The binder covered a largely helical surface of a MarR family transcriptional regulator, formed by the target's N-terminal helix and helices near its C-terminus. Leucine and isoleucine side chains lined this surface, with charged residues among them.

Target sequence: MRDDAGKVINELLVDIFNQILILEERYHRVHGVRLSMTEIHALESIQKSKSKMMRDVAEALRITQGTLTTTINRLSQKGYVLREQDENDRRVYRLRLTDKGEAVMEIHNQFHEAMSERLLLHLQDKEELIDSIAEINEFFKELYEIN

Starting binder sequence: SEFVEEARRLLEAAKSLDPDDQAATLVLVGLALRVKAKKGLVTDDEVEEVARLVRELIRYMERQ

A model of the two together, with the target as the first chain:
Amino acid sequence: MRDDAGKVINELLVDIFNQILILEERYHRVHGVRLSMTEIHALESIQKSKSKMMRDVAEALRITQGTLTTTINRLSQKGYVLREQDENDRRVYRLRLTDKGEAVMEIHNQFHEAMSERLLLHLQDKEELIDSIAEINEFFKELYEIN
Amino acid sequence: SEFVEEARRLLEAAKSLDPDDQAATLVLVGLALRVKAKKGLVTDDEVEEVARLVRELIRYMERQ
Repeated sequence: MRDDAGKVINELLVDIFNQILILEERYHRVHGVRLSMTEIHALESIQKSKSKMMRDVAEALRITQGTLTTTINRLSQKGYVLREQDENDRRVYRLRLTDKGEAVMEIHNQFHEAMSERLLLHLQDKEELIDSIAEINEFFKELYEIN
Repeated sequence: SEFVEEARRLLEAAKSLDPDDQAATLVLVGLALRVKAKKGLVTDDEVEEVARLVRELIRYMERQ
């Protein structure tokens, strides 16, 4: 049953995640990346997509293809993404990261790897937290999927 | 309680850490609280106190 404690914890987690987002944005800017988090998450979704098709990338981001098209146009103008015509069906275009787009993803992955390593170090020394390992691992899987 | 005192110790010590380690401390305490609450291992009063301590560190970080 939802109760006052459950609401307190949910609001607290939102506050915590906002602090992590602030650190992530700063990490990118310190490393010369001048993209919004929305743009970075689009690059990530393209990188993770097996099909590289607009429809599938938009679905993974839970946005419309029209919204994704706007973001892709800006990323393409900035040199991070290309649309390439499919060899077997000329009506099909697939998205691809340029070298510049891949460089942004390397920086993005470095932030998440560093944060994960710091959390694991703190967990190793905390007996009261060890029984929570499965829940913590599940949280990090979710965090990497939605960043 | 033992969990509340450990959380207090970690969150206070985190004030001396760099921002990345402060954020790691927030995540560890917040997730541990969530797991313990789901298992019925903390009282409502303990939840409120840990939430207060976590928000204190957040406010400290916002002043940096």

All structures and outcomes described here were predicted computationally, and none was tested by experiment. Each variant carried one binder mutation and was compared with the parent sequence, the best design up to that point.

## Val27 to Gly

Val27 to Gly yielded a binder predicted to be looser. Valine, in the binder's second helix, had packed against target Ile20 and Leu119, whereas the variant could not be placed reliably. Glycine probably both removed this packing and destabilised the helix.

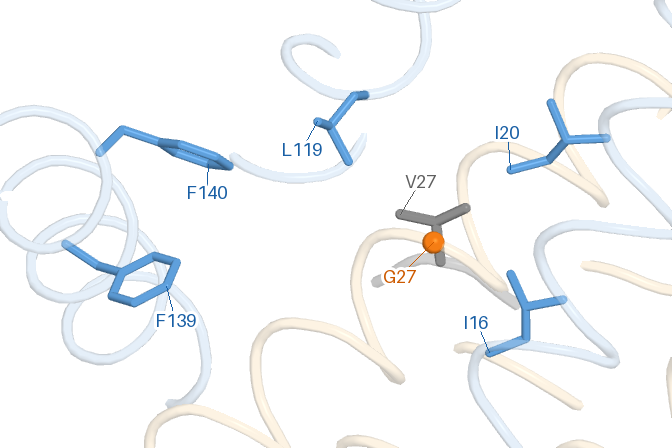
Val27 to Gly near target Ile16, Ile20 and Leu119, with the old side chain in gray, the new in orange and target residues in blue. These views use one predicted model apiece and draw its polar contacts as dashes; the text counts only contacts that most of the models share.

## Ile58 to Ala

Once Ile58 was changed to Ala, the modelled interaction was undermined. From the third helix, isoleucine had rested on target Asp15, Ile16 and Gln19. The variant's binding mode was uncertain, but a methyl group was presumably too small to cover this patch.

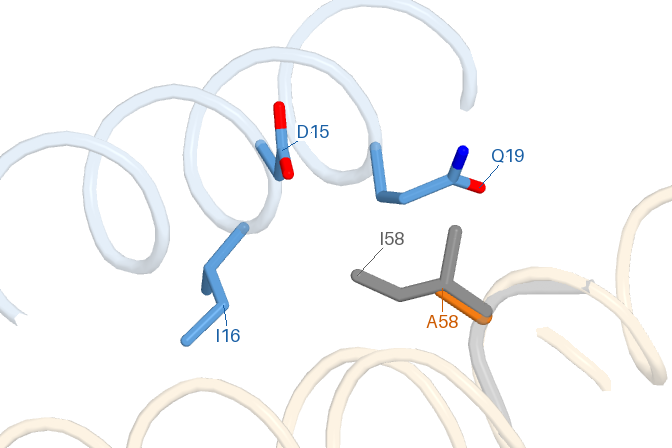
Ile58 to Ala, overlaid on the parent's pose, with target Asp15, Ile16 and Gln19.

## Asp21 to Ala

In the Asp21 to Ala variant, the predicted interaction was weakened. This aspartate, early in the second helix, had packed against target Arg118 and formed a salt bridge with it. No dependable pose emerged with alanine, plausibly because the charge pairing had helped to locate the helix.

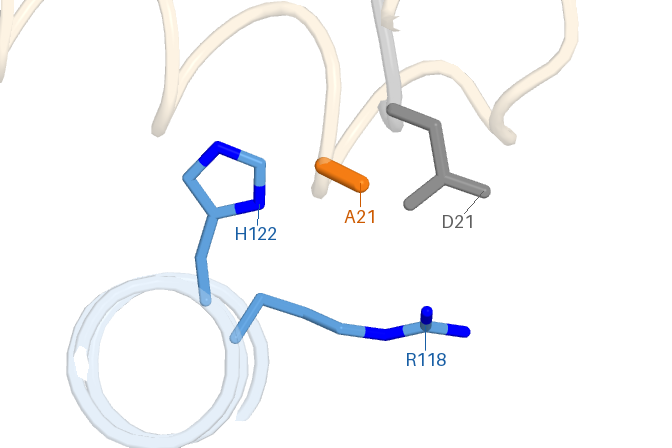
Asp21 to Ala beside target Arg118 and His122.

## Ala23 to Tyr

The mutation of Ala23 to Tyr undermined the computed interaction. Alanine, in the second helix, had only grazed target Ile20, Leu23 and Met115, and with tyrosine the arrangement of the complex became doubtful. The light contact may have concealed a space too confined for a larger side chain.

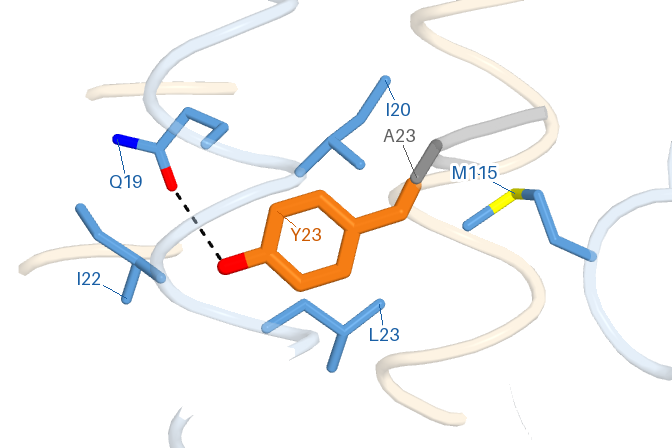
Ala23 to Tyr among target Ile20, Leu23 and Met115.

## Asp18 to Leu

Asp18 to Leu gave a looser predicted binder. From the loop preceding the second helix, Asp18 had made another salt bridge to target Arg118. Leucine could not supply that charge, which may explain why the variant lacked a well-defined position on the target.

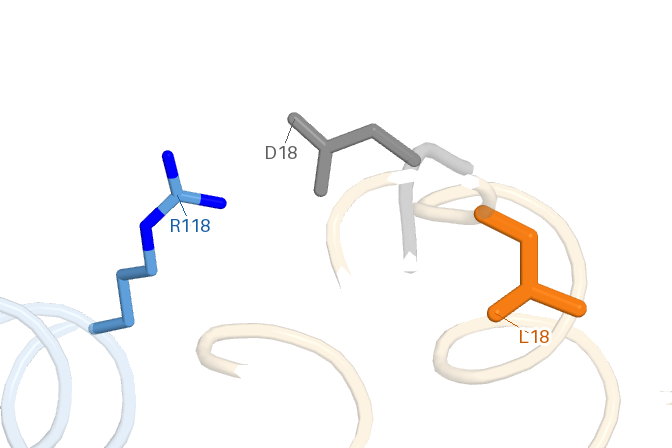
Asp18 to Leu, superimposed on the parent's pose, with target Arg118.

## Val27 to Leu

Once Val27 was changed to Leu, the predicted interaction was greatly strengthened. Where valine had met target Ile20 and Leu119, leucine packed against Ile16, Phe17 and Ile20. Its extra reach apparently filled this hydrophobic pocket more completely. Elsewhere, binder Phe3 and Leu28 gained contact with target Leu129, and binder Glu6 with target Glu128. This variant became the parent sequence.

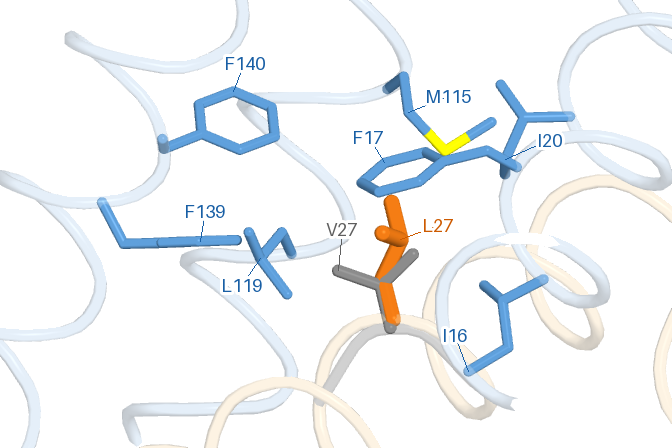
Val27 to Leu with target Ile16, Phe17, Ile20 and Leu119.

## Leu27 to Trp

In the Leu27 to Trp variant, the modelled interaction was severely weakened. Leucine's fit against target Ile16, Phe17 and Ile20 gave way to an unresolved binding mode. Together with the glycine and valine results, this suggested a pocket of limited size, which the rigid indole overfilled.

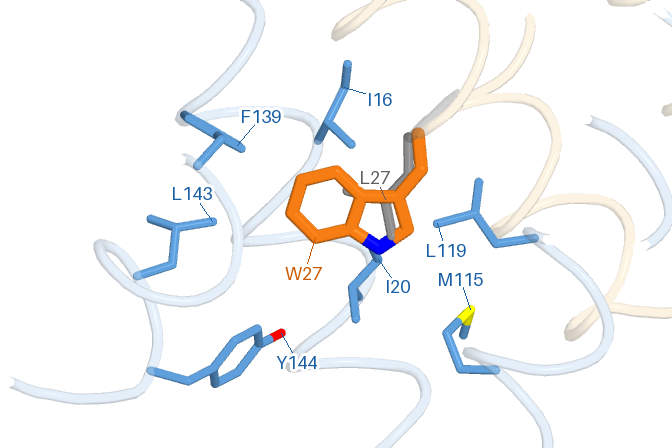
Leu27 to Trp near target Ile16, Ile20, Leu119 and Phe139.

## Lys36 to Arg

Changing Lys36 to Arg undermined the predicted interaction. Lysine, late in the second helix, had donated a hydrogen bond to the backbone of target Glu128, while arginine merely brushed Glu128 and Ser132. The charge was retained, so the geometry of the donor group probably mattered.

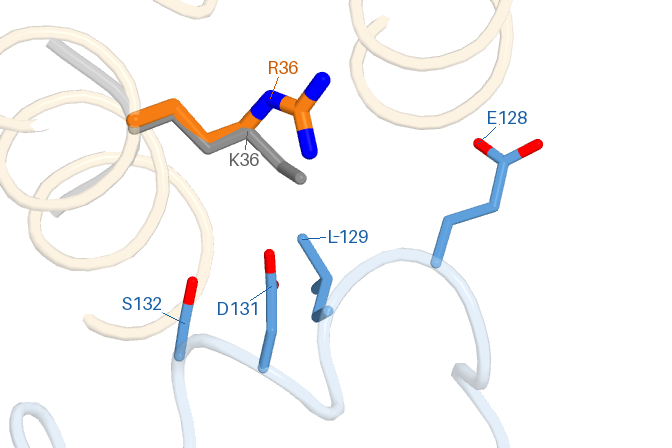
Lys36 to Arg beside target Glu128 and Ser132.

## Lys36 to Leu

Lys36 to Leu produced a binder predicted to be much looser. The hydrogen bond to the target's Glu128 backbone disappeared, and leucine found no persistent contact. It probably fared worse than arginine because it also gave up the positive charge beside an acidic target residue.

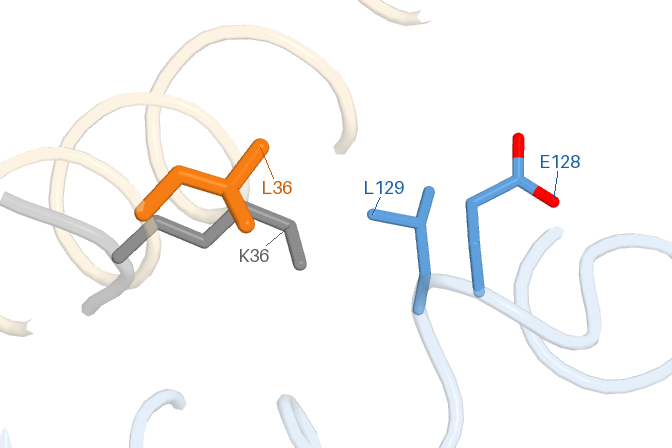
Lys36 to Leu near target Glu128 and Leu129.

## Ala23 to Leu

With Ala23 changed to Leu, the computed interaction was sharply undermined. Alanine's slight contact with target Ile20, Leu23 and Met115 was replaced by no credible docking arrangement. Crowding was again the likely cause, although the contacts did not explain why leucine cost more than tyrosine.

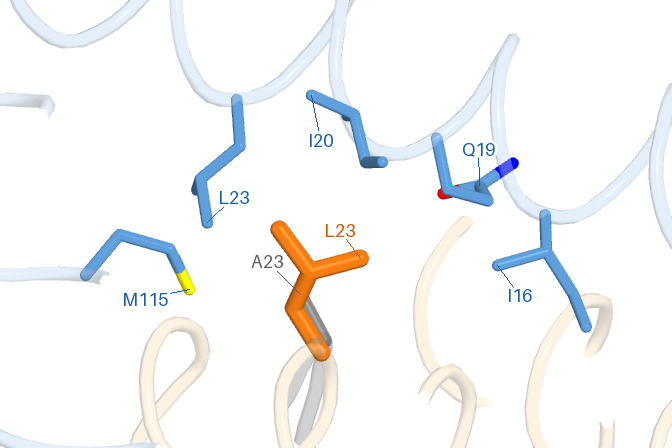
Ala23 to Leu among target Ile20, Leu23 and Met115.

## Asp20 to Leu

In the Asp20 to Leu variant, the predicted interaction was strengthened. Near the start of the second helix, aspartate had packed and formed a salt bridge with target Arg118. Leucine kept the packing and also reached target Phe111, while binder Pro19 gained contact with target Leu23. Nonpolar contact seemingly outweighed the lost charge pair, perhaps because binder Asp18 and Asp21 remained available to the arginine. The mutation was carried forward.

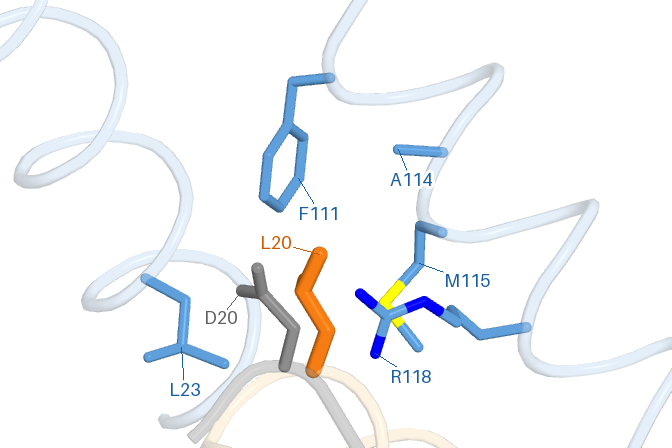
Asp20 to Leu with target Phe111, Met115 and Arg118.

## Asp21 to Ile

The mutation of Asp21 to Ile undermined the modelled interaction. Aspartate had packed against target Arg118 and His122, with a salt bridge to the former and a hydrogen bond to the latter. Isoleucine retained only the packing on Arg118, and a new hydrogen bond from binder Thr25 to target His122 evidently did not compensate. As with alanine, the missing carboxylate was the likely cause.

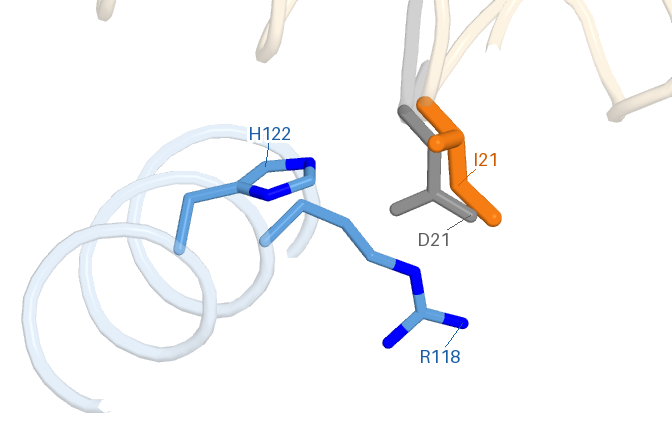
Asp21 to Ile beside target Arg118 and His122.

## Leu33 to Phe

Leu33 to Phe yielded a looser binder in the predictions. Both side chains packed from the second helix against target Ile9, so the direct contact did not explain the result. The ring may have shifted the helix, since binder Leu26, Leu28 and Lys36 lost contacts with target Gln19, Leu129 and Asp131, respectively, although others formed.

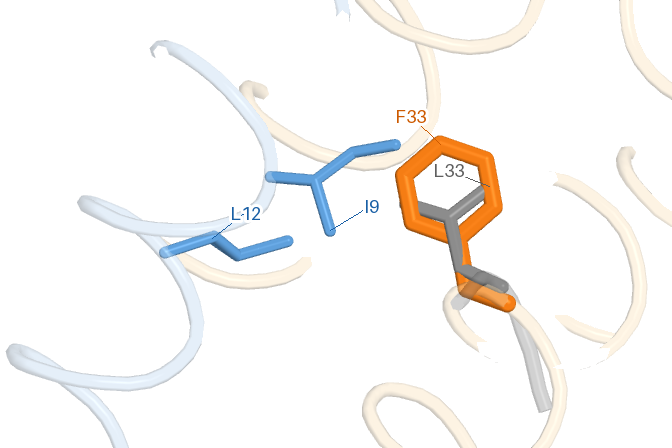
Leu33 to Phe near target Ile9 and Leu12.

## Leu28 to Glu

Once Leu28 was changed to Glu, the predicted interaction was strengthened. Midway along the second helix, leucine had lain against target His122, Leu123, Lys126, Leu129 and Ile130. Glutamate still packed on His122 and Leu123, and added a hydrogen bond to His122 and a salt bridge to Lys126. Binder Leu31 meanwhile gained contact with target Leu129 and Ile133. The site apparently suited a side chain with a nonpolar stem and an acidic tip, and this variant became the parent sequence.

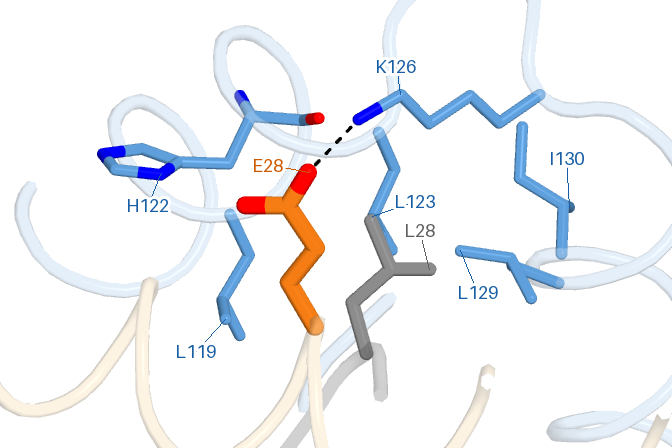
Leu28 to Glu with target His122, Leu123, Lys126 and Leu129.

## Leu26 to Ala

In the Leu26 to Ala variant, the computed interaction was essentially preserved. Leucine, in the second helix, had touched target Ile16 and Gln19, whereas alanine reached only Ile16, suggesting that the glutamine contact contributed little. The parent sequence was retained.

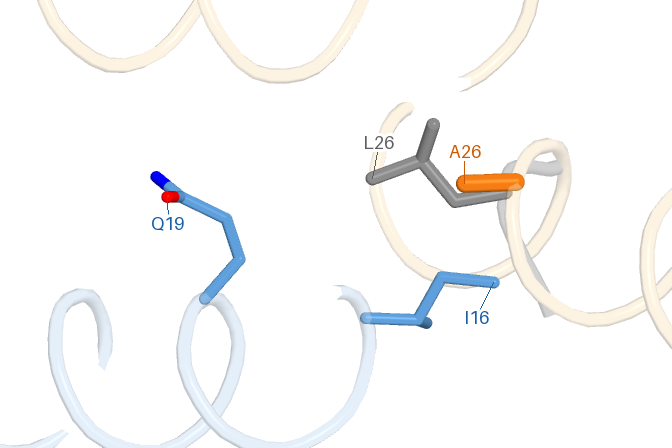
Leu26 to Ala beside target Ile16 and Gln19.

## Leu26 to Met

Changing Leu26 to Met left the predicted interaction largely undisturbed. Methionine packed against target Ile16 and Gln19 as leucine had, and a new hydrogen bond from binder Glu62 to target Gln19 brought no clear advantage. The position appeared tolerant of side-chain size, and leucine was kept.

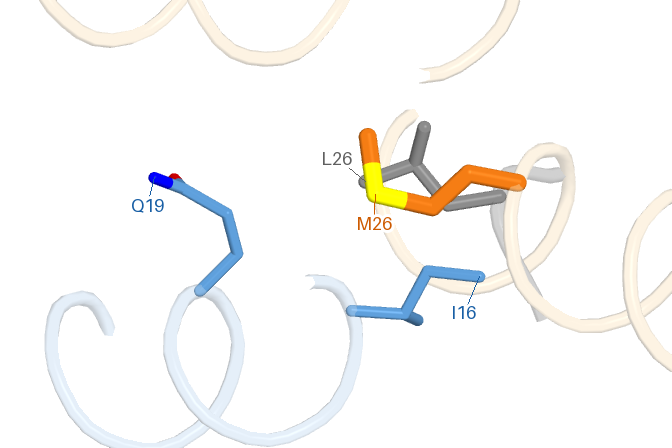
Leu26 to Met beside target Ile16 and Gln19.

## The resulting design and the target's preferences

The best design combined Val27 to Leu, Asp20 to Leu and Leu28 to Glu. It had a confidently modelled interface and was predicted to bind far better than the starting binder.

Final binder sequence: SEFVEEARRLLEAAKSLDPLDQAATLLEVGLALRVKAKKGLVTDDEVEEVARLVRELIRYMERQ

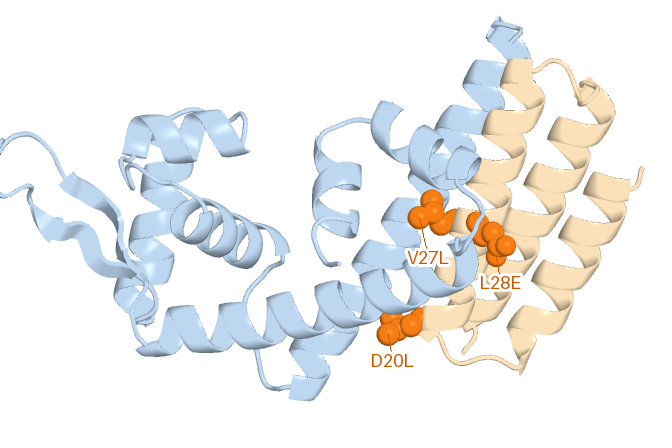
The whole final complex, with the target in pale blue, the binder in pale orange and the side chains that differ from the start as orange spheres.

The predictions favored a hydrophobic centre fitted closely to the target. Binder position 27 was best served by leucine against target Ile16, Phe17 and Leu119, with valine apparently too short and both glycine and tryptophan unfavorable. Leucine was also preferred at binder position 20, against target Phe111, Ala114 and Arg118, and isoleucine over alanine at binder position 58, against target Asp15 and Ile16.

Around this centre, the predictions favored acidic side chains facing the target's Arg118, His122 and Lys126, supplied by binder Asp18, Asp21 and Glu28. Lysine was preferred at binder position 36, although its hydrogen bond to target Glu128 did not persist in the final model. Binder position 26 accepted alanine, leucine or methionine. The changes to avoid, according to the models, were enlarging binder Ala23, placing phenylalanine at binder position 33, and exchanging binder Asp18, Asp21 or Lys36 for nonpolar residues.